# Designing a minibinder against the ATP synthase epsilon chain

The target is the ATP synthase epsilon chain from Candidatus Saccharibacteria bacterium.

Target sequence: MKFQIITLSGVKFSEEVYEIQLPTPDGQIGIFPHHMPLVSLAVPGLIAVRKNEKDSVEQMEYFATDGGVIEILDNTVRILADEAVHAEDIHEESSKKALIAAQEAYKNAKDKVSLDKAQAMIDRQAVRLNVAKYKRRRNR

Starting binder: MSDLEEFQELDRKYPKKLEGKPILYVIYWNKDSATIKLYDRDEYKKNPLNAKAKVIKAPMKEAIEYLKKELAK

Modelled complex:
Amino acid sequence: MKFQIITLSGVKFSEEVYEIQLPTPDGQIGIFPHHMPLVSLAVPGLIAVRKNEKDSVEQMEYFATDGGVIEILDNTVRILADEAVHAEDIHEESSKKALIAAQEAYKNAKDKVSLDKAQAMIDRQAVRLNVAKYKRRRNR
Amino acid sequence: MSDLEEFQELDRKYPKKLEGKPILYVIYWNKDSATIKLYDRDEYKKNPLNAKAKVIKAPMKEAIEYLKKELAK
Repeated sequence: MKFQIITLSGVKFSEEVYEIQLPTPDGQIGIFPHHMPLVSLAVPGLIAVRKNEKDSVEQMEYFATDGGVIEILDNTVRILADEAVHAEDIHEESSKKALIAAQEAYKNAKDKVSLDKAQAMIDRQAVRLNVAKYKRRRNR
Repeated sequence: MSDLEEFQELDRKYPKKLEGKPILYVIYWNKDSATIKLYDRDEYKKNPLNAKAKVIKAPMKEAIEYLKKELAK
């Protein structure tokens, strides 16, 4: 089964995999080879990838995404994401600082546009902090 | 084995191909609950975007039992 993570900056991941977990409005969806056709929204959350059937949770790859669109077709899964960051590329201290700044911006927001922007940054940094924990698991 | 791990093992074995049975399942999970959407195969094949789902939301233990019963049919 082929999995692709595509962002505005290009293709972030394109490999043969066994299992994919993606964040949707209804929860996480687990995808295995030959899944029925599906188009769904993706929400900010965790992407998990198992390359080989026998790989443990510690051997899986993890990404943080801001959301986007999921397409399942012809044994190929694509997520068209606004952004996606591999767990190994997340700088935890920078995300903590950005979360604090976003929470302050939310508190001080005076219109809907500013409120929505602050909320989106809160969601982004909260997801990144959660996904960064999987980086420490892999570096044992 | 946690309930989530048991659910994920069951989900891995659950048929998700378009071909076969007249009812299609799209399965979602969170830490302690699951959402299961059931579609009519013929409606889904015509237009996946317009197909109506029967939606079942349940705590993880109930969702596990539901999927086990459906597989036995």

Every structure and binding outcome described here is a computational prediction, not a measurement.

## Mutant 1

What do K16M, Y28T and K37R do to the starting binder, the current lead?

They bring a large predicted loss. In the lead, Lys16 in the first helix packs against target His35, Tyr28 in the first strand covers target Thr24 and Asp26 through Ile29, and Lys37 in the second strand forms a salt bridge with target Asp26. The mutant has no reliable pose. Threonine is probably too small to replace the ring, though no substitution is tested alone.

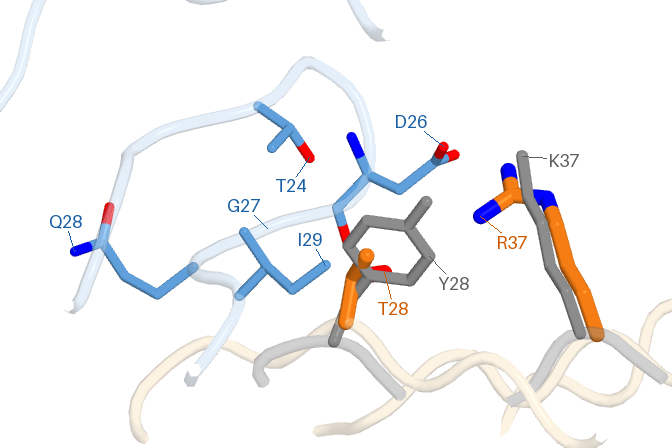
Y28T and K37R overlaid on the lead's pose near target Thr24 and Asp26 to Ile29, with old side chains gray, new ones orange and target residues blue. Each close-up shows one of several predicted models, with close polar atoms joined by dashes; the discussion ignores those that don't recur across predictions.

## Mutant 2

How does the binder respond to L18M, Y28F and Y44F?

The modelled interaction gets weaker. Phe28 keeps the tyrosine's contacts, but Met18 in the first helix loses the leucine's packing on target Pro37. In the second helix, Phe44 still touches target Met36 and Pro37 but lacks the hydroxyl for hydrogen bonding to the Pro37 backbone. These losses may outweigh a new contact between binder Tyr39 and target Met36.

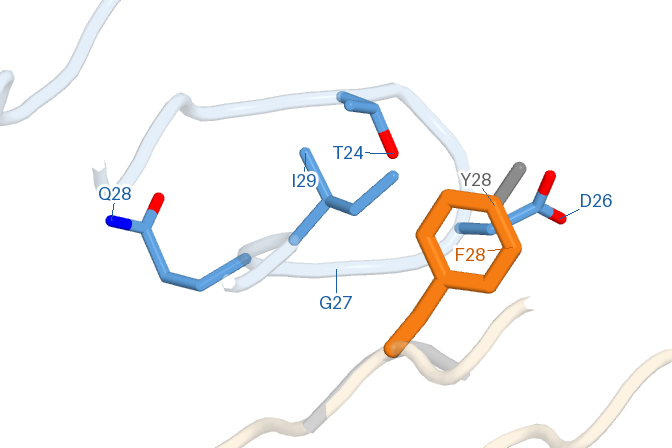
Y28F beside target Thr24 and Asp26 to Ile29.

## Mutant 3

What follows from pairing D32K, in a loop, with K37Y?

The pair is predicted to be very harmful, and no convincing complex emerges. Binder Asp32 has no steady target contact to lose, whereas tyrosine cannot reproduce the salt bridge from Lys37 to target Asp26. That missing charge is one possible cause.

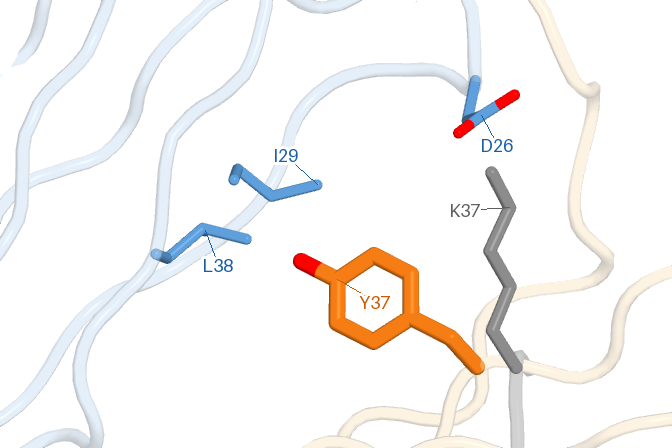
K37Y with target Asp26, Ile29 and Leu38.

## Mutant 4

How do L24H, in the first strand, and Y44R fare?

This mutant is predicted to bind far more weakly. Both new residues still touch target Met36, and Arg44 keeps the hydrogen bond to the target's Pro37 backbone, but not the packing on that proline. Binder Arg12 also loses its salt bridge to target Glu19, and Lys16 its contacts with target His35 and Met36. Polar side chains may suit this hydrophobic patch poorly.

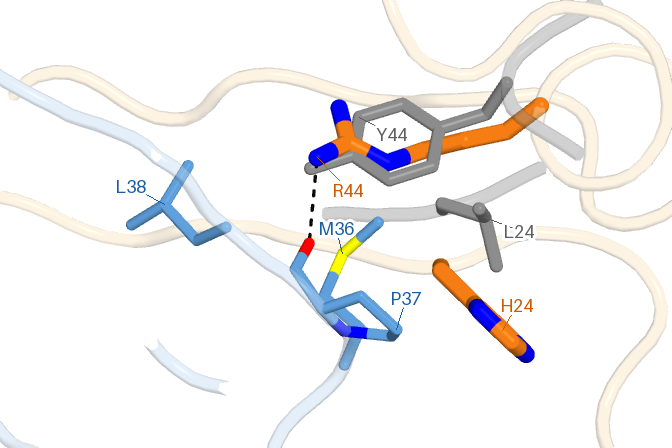
Y44R and L24H beside target Met36, Pro37 and Leu38.

## Mutant 5

What happens with K16L and Y28K?

The result is a large predicted loss, with no dependable pose. Leucine removes the charge from the binder residue beside target His35, while lysine puts a flexible, charged chain where Tyr28 lies against target Thr24 and Asp26 through Ile29. Even with an aspartate nearby, it is probably a poor stand-in for a broad ring.

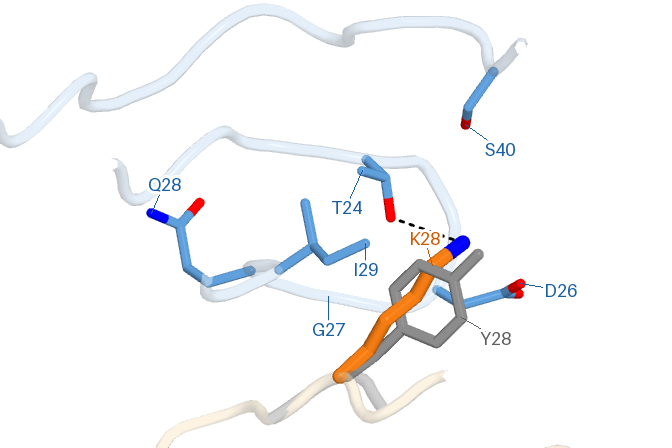
Y28K with target Thr24, Asp26 to Ile29 and Ser40.

## Mutant 6

Do N30P and Y44H change the picture?

The modelled interaction gets much weaker, and the binder's placement becomes uncertain. Its Asn30 only grazes target Asp26 through Gln28, but proline could distort the first strand. Histidine is shorter than Tyr44 and may not reproduce its contacts with target Met36 and Pro37.

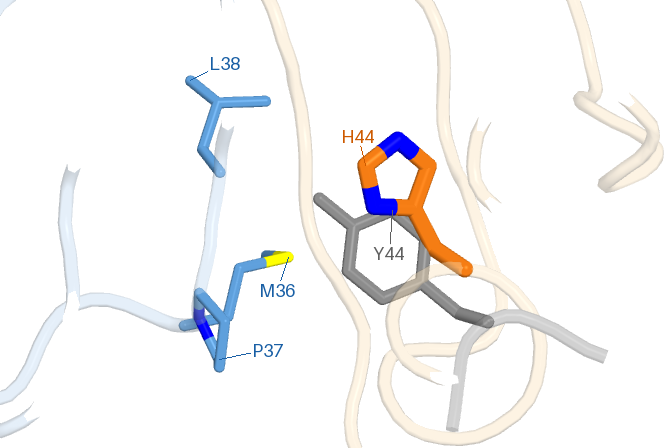
Y44H overlaid on the lead's pose near target Met36, Pro37 and Leu38.

## Mutant 7

What is the combined effect of R12W, L24I and Y28F?

Together they are predicted to be very harmful, leaving no trustworthy pose. Arg12, in the binder's first helix, packs on target Phe32 and pairs with Glu19, a salt bridge tryptophan cannot make. Isoleucine reshapes the side chain facing target Met36. Since Phe28 keeps its contacts in mutant 2, the other two substitutions look more suspect.

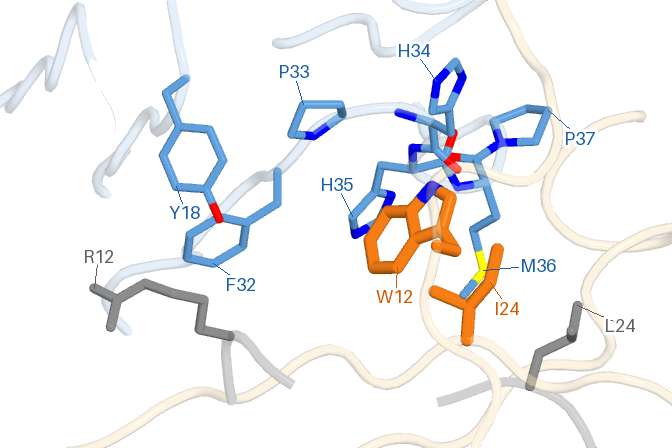
R12W and L24I overlaid on the lead's pose near target Tyr18 and Phe32 to Pro37.

## Mutant 8

Where do R12G and K37Y take the design?

They lead to a large predicted loss and no credible docking. The binder gives up the charges that pair with target Glu19 and Asp26. Glycine also leaves no side chain to cover target Phe32 and may loosen the helix.

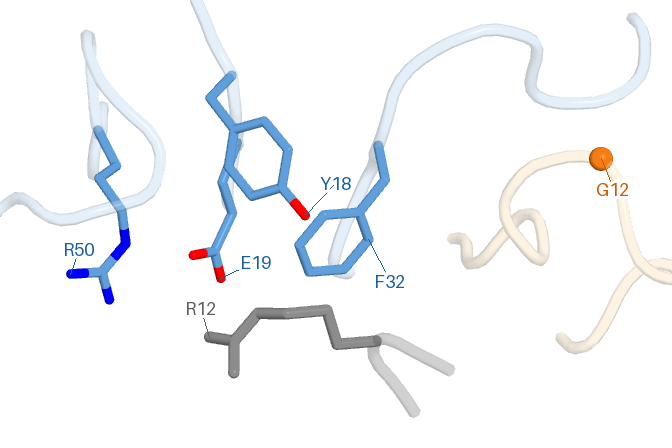
R12G overlaid on the lead's pose near target Glu19, Phe32 and Arg50.

## Mutant 9

How do three neighboring helix substitutions, K16R, K17R and L18G, turn out?

The mutant is predicted to bind more weakly. Binder Lys16 and Lys17 pack on target His35 and His34 respectively, but the arginines only brush this region. Gly18 loses the contact with target Pro37. Preserving charge seems insufficient when the packing loosens.

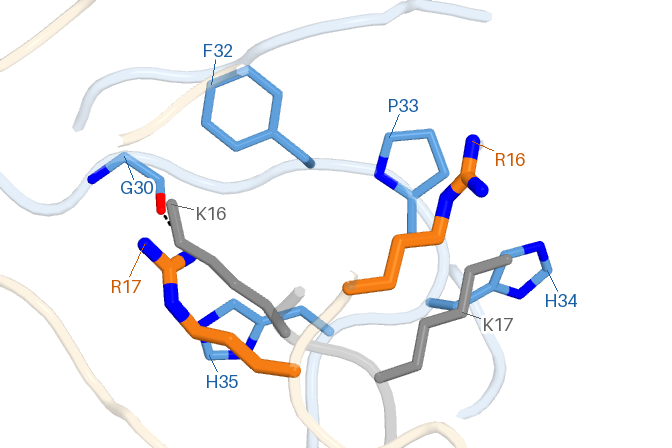
K16R and K17R near target Phe32 to His35, with the old binder overlaid on the new pose.

## Mutant 10

What comes of K16S, K17Q and L24E?

The modelled interaction weakens sharply. Binder Ser16 makes only glancing contact with target Gly30 and His35, although Gln17 packs on His34 and His35. Glu24 still meets target Met36, and placing a charge against that hydrophobic side chain is probably costly. New contacts from binder Val26 and Tyr39 do not compensate.

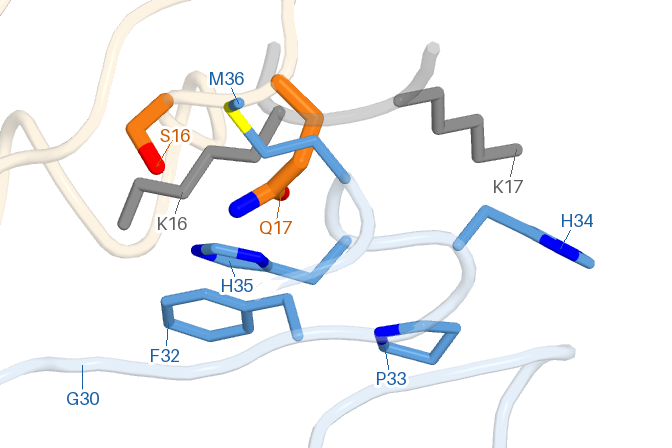
K17Q and K16S near target Phe32 to Met36, with the old binder overlaid on the new pose.

## Mutant 11

What about R12E with Y28F?

A large predicted loss follows, with no well-defined pose. Glutamate at binder position 12 could relieve the like-charge pairing with target Arg50, but it would turn attraction to target Glu19 into repulsion. That reversal seems a likelier cause than the missing hydroxyl at binder position 28.

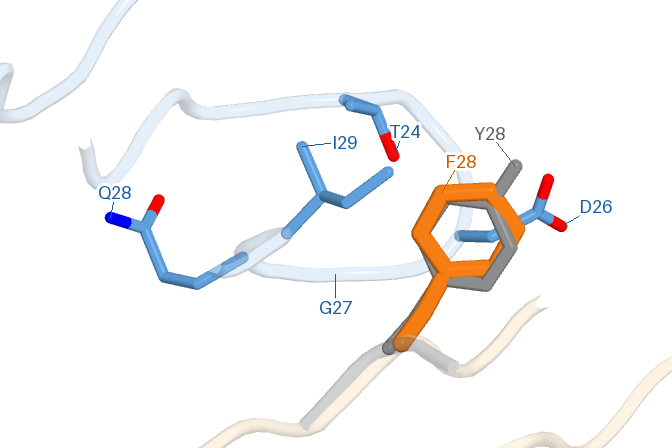
Y28F overlaid on the lead's pose near target Thr24 and Asp26 to Ile29.

## Mutant 12

How does the interface respond to Y28L and Y44F?

The combination is predicted to be very harmful and gives no reliable complex. Leucine lacks the flat ring that Tyr28 presents to target Thr24 and Asp26 through Ile29. Mutant 2 also carries Phe44 yet docks with an aromatic residue at position 28, which suggests that the ring matters.

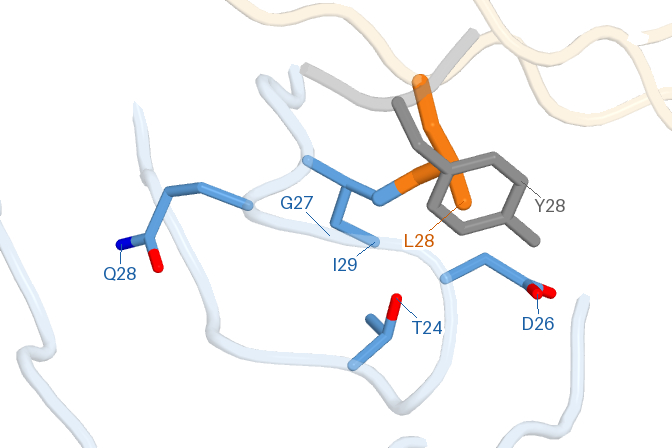
Y28L beside target Thr24 and Asp26 to Ile29.

## Mutant 13

What do L24Y, D42E in the second helix and L49K in a loop do?

They bring a predicted gain, and all three carry forward into the current lead. Binder Tyr24 reaches both target Met36 and Pro37, where leucine touches only Met36. Glu42, like the aspartate, makes no steady contact, and Lys49 gives up the leucine's packing on target Val39.

Elsewhere, binder Lys16 trades target His35 and Met36 for a salt bridge with Glu53, and Lys17 leaves His34. Binder Pro15 now packs on target Phe32, and Val26 on Ile29. The larger ring at position 24 plausibly helps, but its contribution is not isolated.

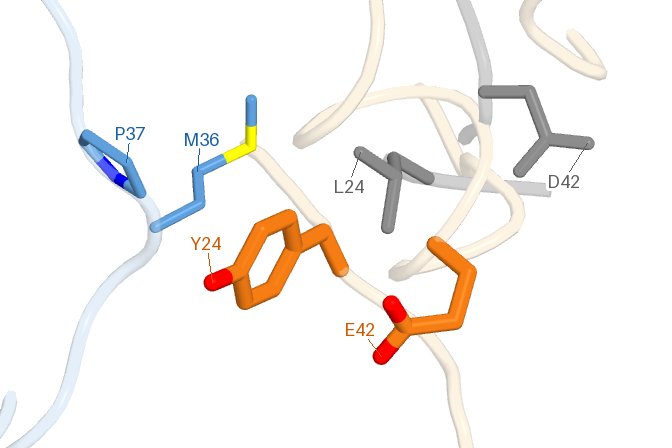
L24Y and D42E, shown with target Met36 and Pro37.

## Mutant 14

How do R12Y and V26Q affect the current lead?

This mutant is predicted to bind much more weakly and finds no dependable pose. In the lead, binder Arg12 lies against target Phe32 and Arg50, while Val26 in the first strand packs on target Ile29 and His35. A stiff ring and a longer, polar glutamine may fit these sites poorly.

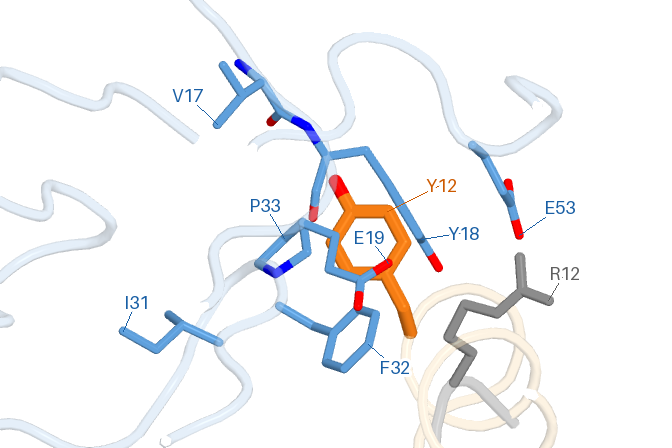
R12Y overlaid on the lead's pose near target Glu19, Phe32 and Glu53.

## Mutant 15

What happens with P15V, in the first helix, and K21L, in a loop?

The modelled interaction gets stronger, and both substitutions join the current lead. Binder Val15 packs on target Phe32 as proline does, and position 21 has no steady contact before or after. Binder Gln8 gains a hydrogen bond to target Gln21, and Tyr25 a backbone hydrogen bond to target His35, which Val26 no longer touches. The substituted residues' own contacts do not explain the gain, though replacing proline may let the helix settle differently.

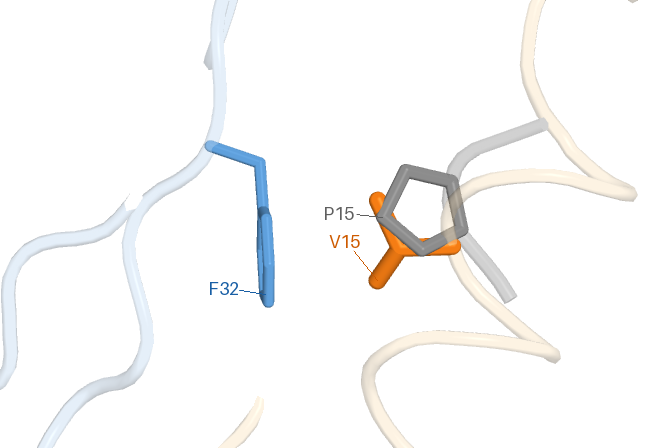
P15V beside target Phe32.

## Mutant 16

What is the effect of Q8E with N30T?

It is a large predicted loss, with no convincing pose. Gln8, in the binder's first helix, hydrogen bonds to target Gln21, and glutamate adds a charge while removing the side chain's ability to donate such a bond. Binder Asn30 has no steady contact, but an indirect effect of threonine remains possible.

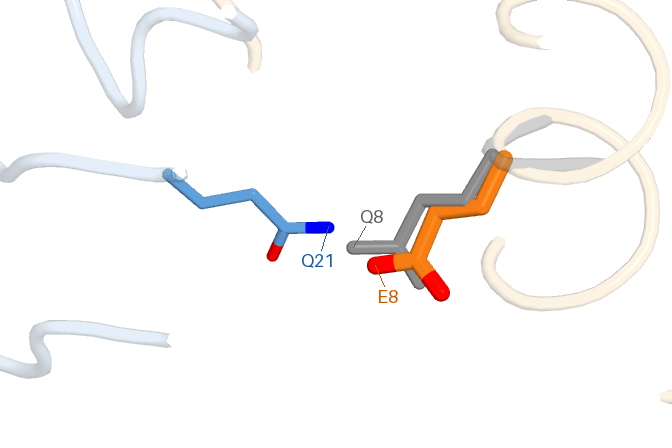
Q8E overlaid on the lead's pose near target Gln21.

## Mutant 17

How do L4E and Q8E, both in the first helix, fare?

They are predicted to be very harmful, and the pose is again uncertain. Binder Leu4 has no steady target contact, though glutamates one turn apart could strain the helix. Sharing Q8E with mutant 16 points toward the bond with target Gln21, without proving it responsible.

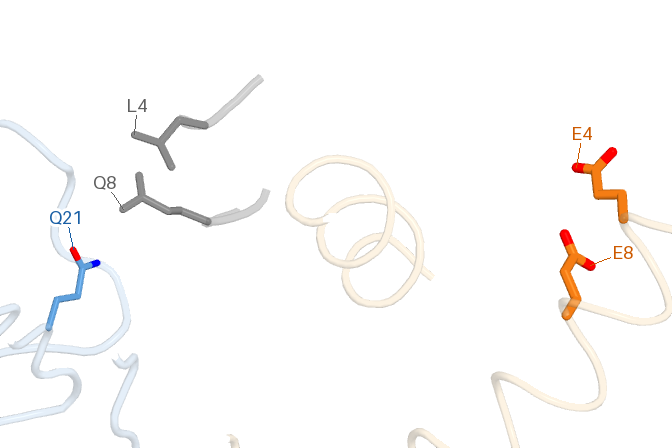
Q8E and L4E overlaid on the lead's pose near target Gln21.

## The resulting design and what the target favors

The best design is mutant 15, carrying P15V, K21L, L24Y, D42E and L49K. Its interface is modelled with confidence, and it is predicted to bind far more tightly than the starting binder.

Final binder: MSDLEEFQELDRKYVKKLEGLPIYYVIYWNKDSATIKLYDREEYKKNPKNAKAKVIKAPMKEAIEYLKKELAK

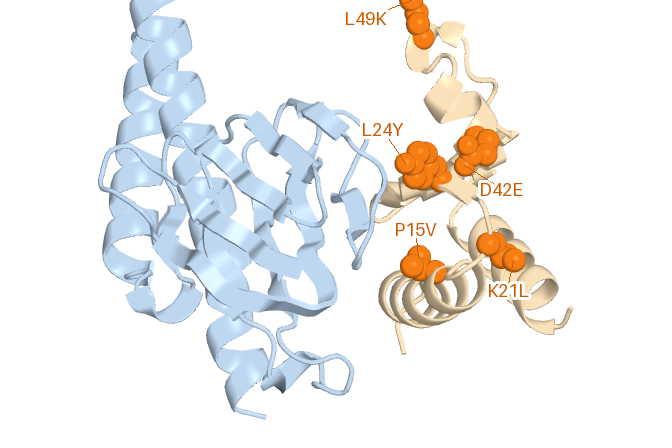
The whole final complex, with the target pale blue, the binder pale orange and side chains that differ from the start as orange spheres.

The predictions favor a binder strand running along target Gln28 to Gly30, held by backbone hydrogen bonds from Trp29 and Ile27. On that strand, they favor an aromatic ring at position 28 against target Thr24, Asp26 and Ile29, and a compact hydrophobic Val26 against Ile29 and Met36. Target Met36 is also covered by binder Tyr24, Tyr39 and Tyr44, with Tyr24 extending to Pro37.

On the binder's first helix, the predictions favor Arg12 and Val15 against target Phe32, a positive Lys16 for Glu53, and a neutral Gln8 for Gln21.

They disfavor designs with histidine or charged residues at binder positions 24 and 44, a non-aromatic residue at 28, glutamate at 8, or a replacement for Arg12 or Lys37. Because every mutant combines substitutions, these preferences for single positions remain inferences.